# Side-chain replacements in a minibinder against an arrestin-like protein

Target, an arrestin-like N-terminal domain-containing protein from Planctomycetia: MMEPLISLTIRDPHHVFRPGEILECEHQIDAVGPGEVKAIESSVLWWTEGKGDEDFGVHYFERRTAGDADEGDLRTLHRFQTALPNSPLTYEGRIVKIHWCVRVRVFLRQGKEAFFEYPFRLGDHTGITPAAQPTESESTDDE

Starting minibinder, 72 residues: SRRYKFEFELSNGSYHVKYFSEDQLREAVKAELEGVSDARVDRIVARLIELADEAAGAGTVVNLEAVLAQYQ

This is the structural model for those sequences.
């Protein structure tokens, strides 16, 4: 069976936002049949990297499930947006870093899943482009 | 084991609060200060714990990076 192709875009070529701005996202799923996608979860989340206890938070979350009479074909172009919060901001400390991303998880038949994460920065700094590339995996963030 | 609360000042003046064990504080001190002996690391960690305890009693939170900057 073919691996799903998750196309996720963030409306801003630099992917750097200020608190209160609207983050607009689009996604589309290809390379899978209509009956293979059971659900799609879209989230905007942050996590810490570095010393101390791990922290994370989910700022935005939606789940769309196959078979919901109002959802139609989950694979087609879907848009969502959320106003970004005042905290936490992206942080690049030596002891602690704080990261933000948009994550799309696609749940397939027989418990299989795929995901795509697109990083962005939240804060007052402008002109700084995230060096990280979008990533995809069938499992958790641990690489 | 005990956890100690510290804060990190973000670019807009807001704070992120994070909890550390004593061992995690030791790791943070070693990562931030180059070339310090284990004995000096132990003394700095003891000071950080003292400050965190005092701040907790006063209803405030210690800025970890600001304190460590004093040892640079």
């Amino acid at each position: 069976m073919m691996e799903p192709l998750i196309s996720l875009t963030i409306r801003d070529p630099h992917h750097v936002f200020r608190p209160g701005e609207i983050l607009e996202c689009e996604h589309q799923i290809d390379a899978v049949g209509p009956g293979e996608v059971k659900a799609i979860e879209s989230s905007v989340l942050w996590w810490t990297e570095g010393k101390g206890d791990e922290d994370f938070g989910v700022h935005y979350f939606e789940r769309r499930t196959a078979g919901d009479a109002d959802e139609g074909d989950l694979r087609t172009l879907h848009r969502f947006q959320t106003a970004l919060p005042n905290s936490p901001l992206t942080y690049e400390g030596r002891i602690v870093k704080i990261h933000w991303c948009v994550r799309v998880r696609v749940f397939l038949r027989q418990g299989k899943e795929a995901f795509f994460e697109y990083p962005f920065r939240l804060g007052d700094h402008t002109g700084i482009t995230p060096a990280a590339q979008p990533t995809e995996s069938e499992s958790t963030d641990d690489e | 084991s005990r956890r100690y609360k510290f804060e990190f000042e973000l670019s807009n003046g807001s704070y992120h609060v994070k909890y550390f064990s004593e061992d995690q504080l030791r790791e943070a001190v070693k990562a931030e200060l180059e070339g310090v002996s284990d004995a000096r690391v132990d003394r700095i960690v003891a000071r950080l714990i003292e400050l965190a305890d005092e701040a907790a009693g006063a209803g405030t939170v210690v800025n970890l990076e600001a304190v460590l900057a004093q040892y640079q």

The target site combines strand residues, including Trp46, Thr48, Val96 and Ile98, with loops at Lys51–Asp53 and Asn86–Ile95. The binder meets it mainly through two strands and its first and third helices. All structures and outcomes here are computed predictions, with no assay behind them.

## 1. Leu64→Glu

Think of Leu64→Glu as a large downgrade to predicted binding. Leucine in the binder's third helix rests against target Ile95, while the glutamate candidate cannot be placed reliably. A charge probably suits this hydrophobic contact poorly.

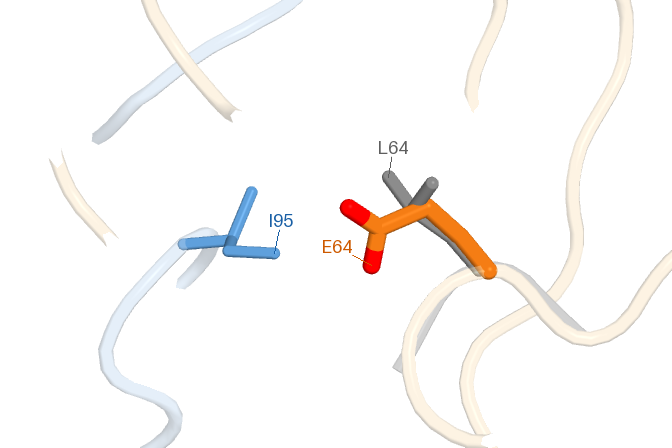
Leu64→Glu overlaid on the earlier pose near target Ile95, with the old side chain gray, the new one orange and the target blue. Here and below, any dashes link polar atoms that lie close in one sampled model; the text goes by what most predictions agree on, which may be fewer bonds.

## 2. Leu10→Gln

In this binder, Leu10→Gln does not appreciably alter predicted binding. Leucine in the first strand touches target Pro88, Leu89 and Tyr91. Glutamine keeps the Leu89 contact and hydrogen-bonds to that residue's backbone, perhaps offsetting the lost packing. Leucine stays.

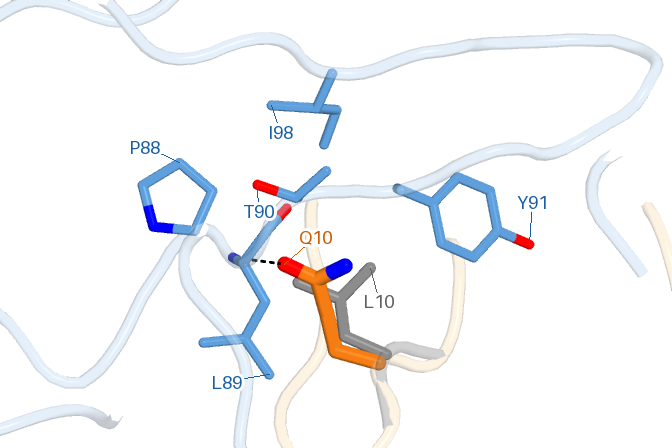
Leu10→Gln beside target Pro88, Leu89 and Tyr91.

## 3. Tyr19→Lys

In the Tyr19→Lys variant, modelled binding is stronger than in the running best. Either residue links the binder's second strand to target Asp53 through a backbone-to-backbone hydrogen bond, so direct contacts do not explain the gain. A positive charge near that aspartate may help. Lys19 is carried forward.

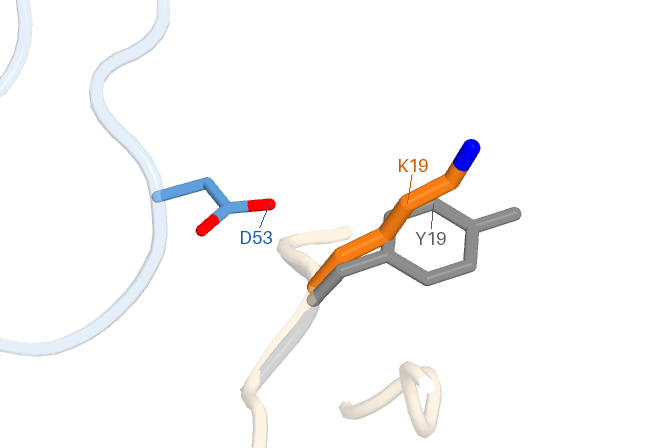
Tyr19→Lys with target Asp53.

## 4. Phe20→Gln

Think of Phe20→Gln as a severe setback to predicted binding. The ring, on the second strand, lies against target Lys51, Gly52 and Ile95, spanning both loops. Glutamine yields no dependable pose, suggesting that a flexible polar chain cannot replace this packing.

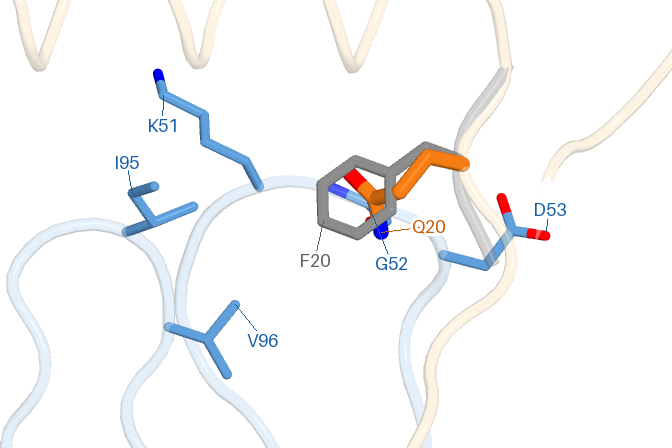
Phe20→Gln overlaid on the earlier pose, with target Lys51, Gly52 and Ile95.

## 5. Phe8→Arg and Leu10→Phe

Together, Phe8→Arg and Leu10→Phe sharply reduce predicted binding. The original first-strand pair covers target Pro88, Leu89, Tyr91, Ile95 and Val96, and the candidate has no convincing placement. Charge on a nonpolar patch, added bulk or both could be responsible.

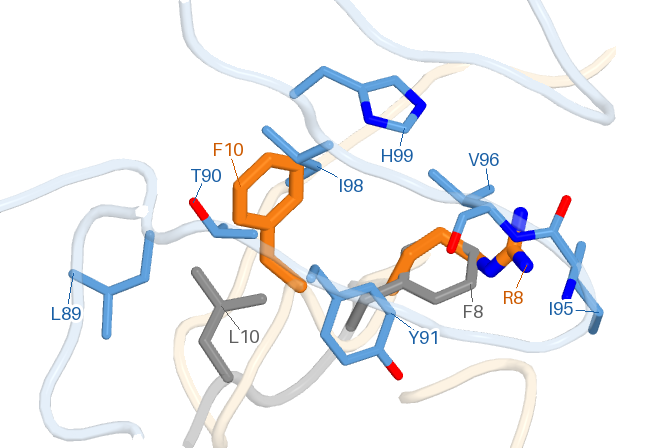
Phe8→Arg and Leu10→Phe overlaid on the earlier pose, with target Leu89, Tyr91, Ile95 and Val96.

## 6. Ser11→Arg and Phe20→Gln

With Ser11→Arg and Phe20→Gln, computed binding is far weaker than in the running best. Binder Ser11, in a loop, only grazes target Leu89. The pose again becomes uncertain, and Phe20→Gln alone was enough for that, so little can be learned about the arginine.

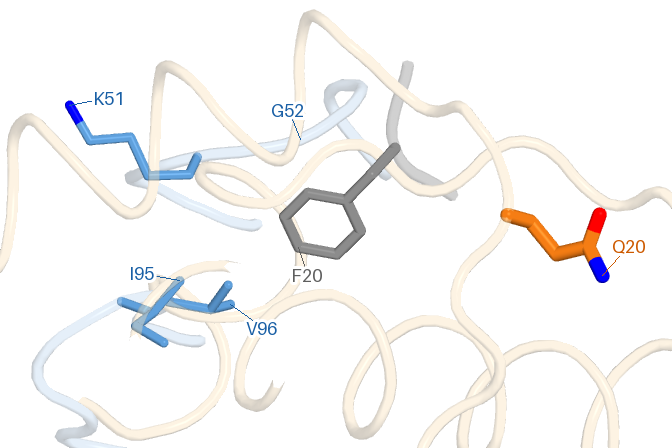
Phe20→Gln from this pair, overlaid on the earlier pose near target Lys51, Gly52, Ile95 and Val96.

## 7. Lys18→Asn

Think of Lys18→Asn as a large upgrade to predicted binding. Lysine on the second strand forms a salt bridge with target Asp55, hydrogen-bonds to Thr48 and the Asp53 backbone, and touches Gly52 and Val96. Asparagine retains just the bond to Asp53, while binder Gln24 gains contact with target Lys51.

The contacts alone do not explain the result. Possibly, confining a long, charged side chain here costs more than its interactions repay. Asn18 joins the running best.

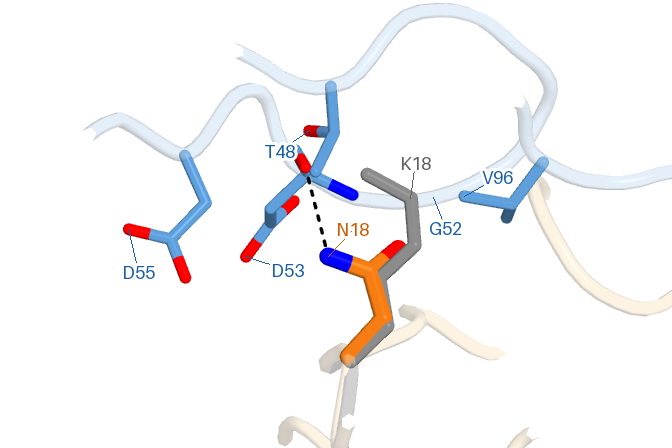
Lys18→Asn, with the old binder overlaid on the new pose, near target Thr48, Asp53 and Asp55.

## 8. Arg43→Glu

In this binder, Arg43→Glu leaves predicted binding essentially unchanged. Neither side chain makes lasting contact with the target from the second helix, which probably explains why reversing the charge matters so little. Arginine stays.

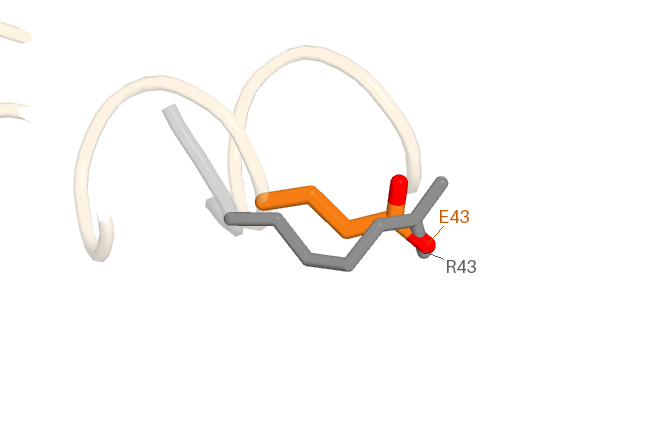
Arg43→Glu, with no target residue near enough to draw.

## 9. Ser1→Pro and Leu10→Gln

With Ser1→Pro and Leu10→Gln, modelled binding is about as strong as in the running best. The binder's first residue has no steady partner in either form, and glutamine again trades broader packing for a hydrogen bond to the backbone of target Leu89. Neither replacement is kept.

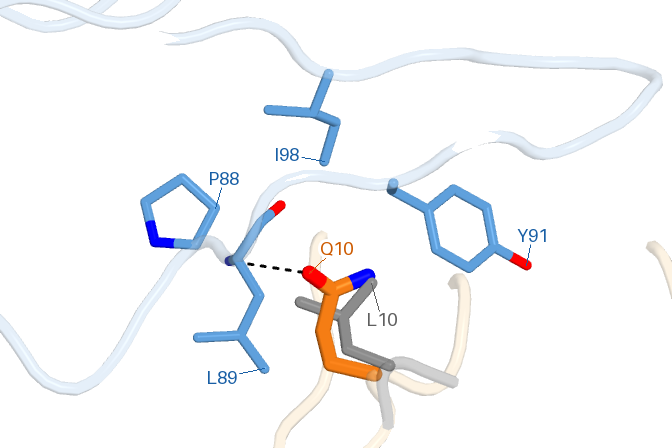
Leu10→Gln among target Pro88, Leu89, Tyr91 and Ile98.

## 10. His16→Ser

Think of His16→Ser as a major downgrade to computed binding. Histidine on the second strand sits against target Trp46, Thr48 and Ile98, whereas serine merely brushes Pro88, Leu89 and Ile98. It seems too small to cover this patch.

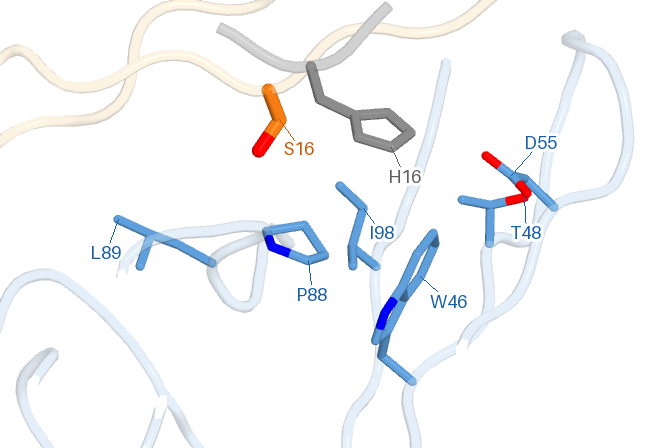
His16→Ser facing target Trp46, Thr48 and Ile98.

## 11. Ser11→Gln

In this binder, Ser11→Gln makes little difference to predicted binding. Both residues skim target Leu89 and Asp124, and the longer glutamine adds only a faint touch on Gly123. Serine stays at this apparently peripheral position.

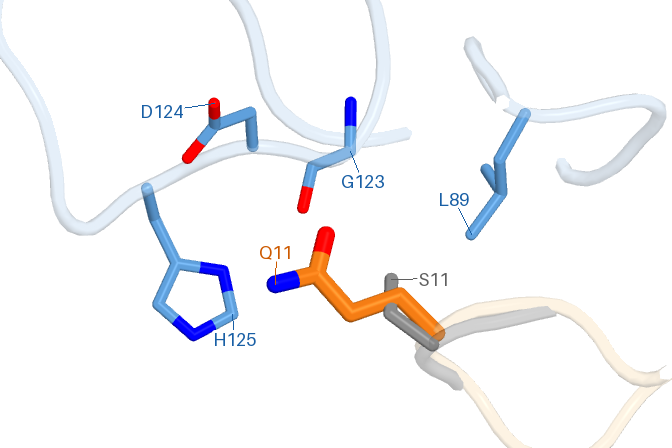
Ser11→Gln near target Leu89, Gly123 and Asp124.

## 12. Asn18→Val

In the Asn18→Val variant, expected binding roughly matches the running best. Valine exchanges the hydrogen bond to the target's Asp53 backbone for packing against Gly52 and Val96. Since polar and nonpolar residues both serve, the earlier gain probably came from removing lysine. Asn18 remains.

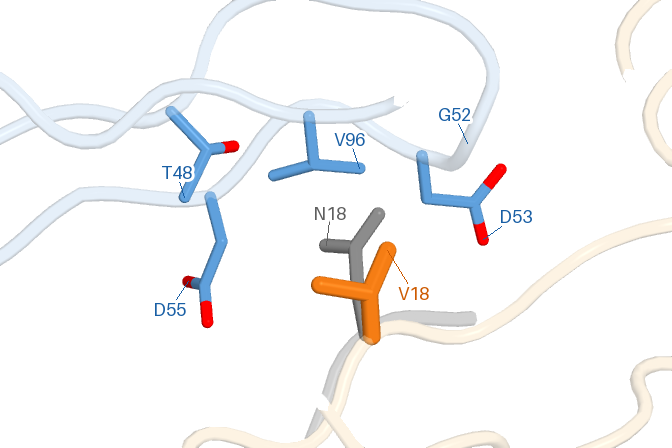
Asn18→Val beside target Gly52, Asp53 and Val96.

## 13. Lys19→Leu and Phe20→His

Think of Lys19→Leu with Phe20→His as a steep drop in predicted binding. Leucine touches target Lys51 and loses the backbone bond to Asp53, while histidine leaves the phenylalanine's partners to hydrogen-bond with Asp53. The pose shifts, and binder Arg3 loses its salt bridge to that aspartate. Neither replacement can be blamed alone.

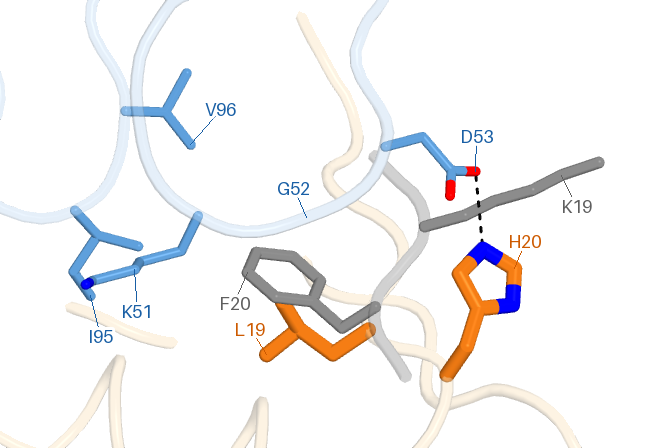
Lys19→Leu and Phe20→His with target Lys51, Asp53 and Ile95.

## 14. Phe20→Tyr

In this binder, Phe20→Tyr reduces predicted binding. Tyrosine still meets target Lys51 and Gly52 and adds a hydrogen bond to the Lys51 backbone, but loses Ile95. Binder Asn18 also loses its bond to target Asp53. Satisfying the hydroxyl may draw the ring away from its hydrophobic partner.

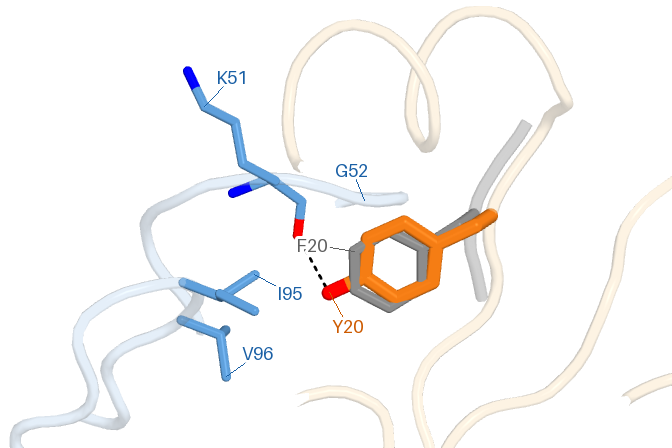
Phe20→Tyr among target Lys51, Gly52 and Ile95.

## 15. Glu65→Arg

In the Glu65→Arg variant, computed binding is on a par with the running best. Glutamate on the third helix hydrogen-bonds to target Tyr91, while arginine only grazes Tyr91 and Ile95. That bond appears dispensable, though Glu65 stays.

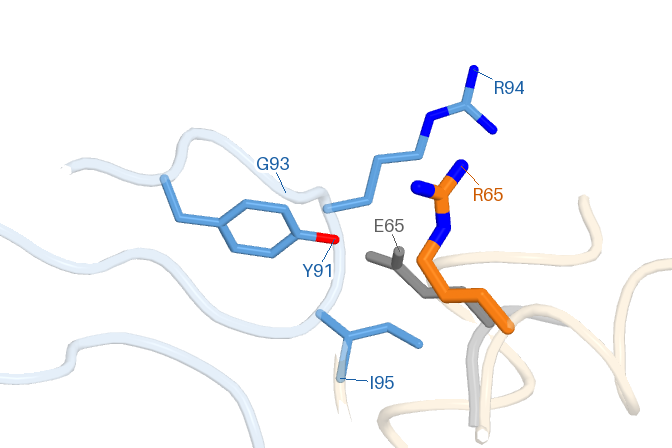
Glu65→Arg near target Tyr91, Arg94 and Ile95.

## 16. Glu32→Phe

Think of Glu32→Phe as neutral for predicted binding. Both residues reach from the first helix to target Arg94 and Ile95. The salt bridge to Arg94 gives way to a hydrogen bond from the binder's backbone, suggesting that charge is optional here. Glutamate is retained.

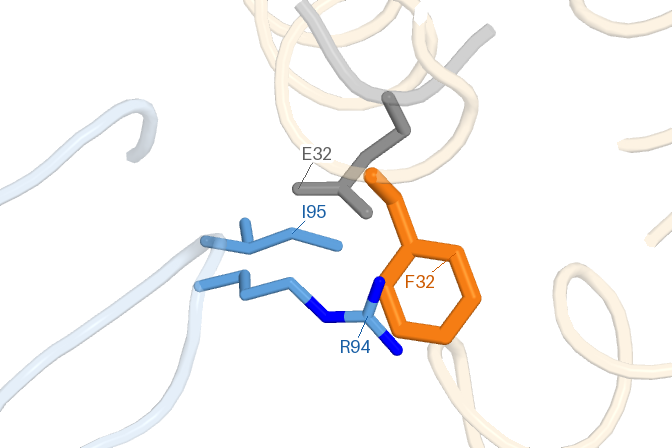
Glu32→Phe beside target Arg94 and Ile95.

## 17. Ser11→Pro

In this binder, Ser11→Pro leaves modelled binding about where it was. Proline settles against target Leu89, which serine hardly reaches, but the closer contact brings no clear benefit and the replacement is not kept.

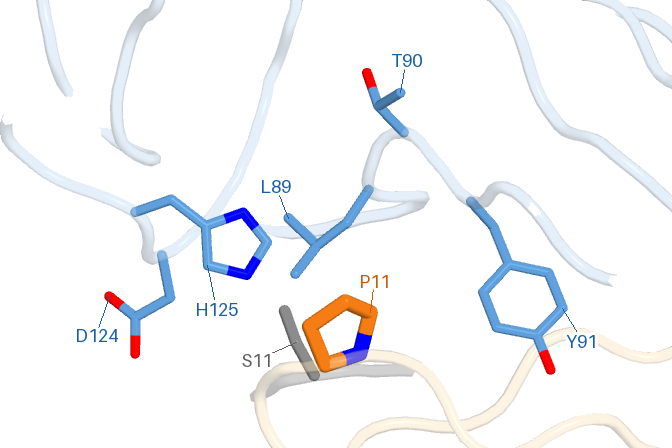
Ser11→Pro with target Leu89, Tyr91 and Asp124.

## 18. His16→Phe and Gln24→Gly

With His16→Phe and Gln24→Gly, predicted binding is stronger than in the running best. Phenylalanine keeps histidine's contacts with target Trp46, Thr48 and Ile98 and adds Pro88. Glycine in the first helix gives up glutamine's hydrogen bond to target Asp53 and most of its packing, while binder Glu27 and Ala28 gain contact with target Lys51 and Ile95, respectively.

A more hydrophobic ring, a closer-fitting helix or both may help, but no candidate separates the replacements. Both are kept.

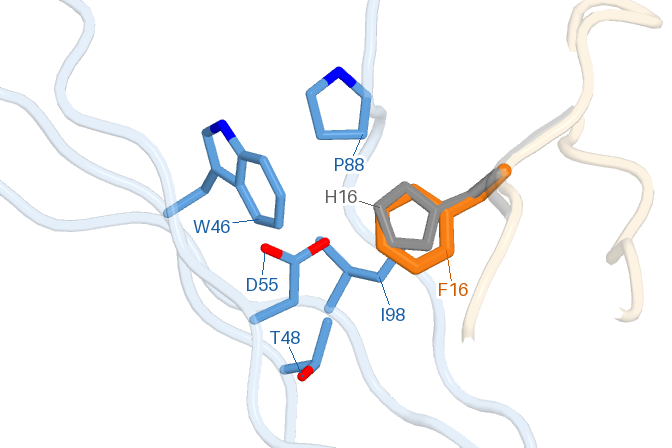
His16→Phe against target Trp46, Thr48, Pro88 and Ile98.

## The resulting design

The best design overall carries His16→Phe, Lys18→Asn, Tyr19→Lys and Gln24→Gly. Its interface is confidently modelled, and its predicted binding is far stronger than the starting design's.

Final sequence: SRRYKFEFELSNGSYFVNKFSEDGLREAVKAELEGVSDARVDRIVARLIELADEAAGAGTVVNLEAVLAQYQ

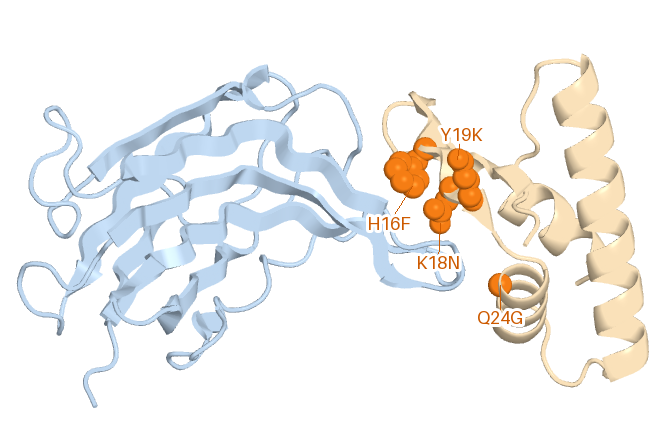
The final complex, with the target pale blue, the binder pale orange and side chains that differ from the start as orange spheres.

## What this target wants from a binder

The predictions favor hydrophobic cover around target Ile95, supplied by binder Phe20 and Leu64 and probably Phe8, which was never replaced alone. They also favor a ring at binder position 16, over target Trp46, Thr48 and Ile98, with the best result coming from phenylalanine accompanied by Gly24.

Beside target Asp53, the favored binder has a compact residue at position 18, asparagine or valine, and lysine rather than tyrosine at 19, with the backbone hydrogen bond intact. Binder positions 1, 11, 32, 43 and 65 show room for variation, and position 10 accepts glutamine.

The predictions argue against glutamate at binder position 64, serine at 16, lysine at 18 and added polarity at 20, where even tyrosine's hydroxyl carries a cost.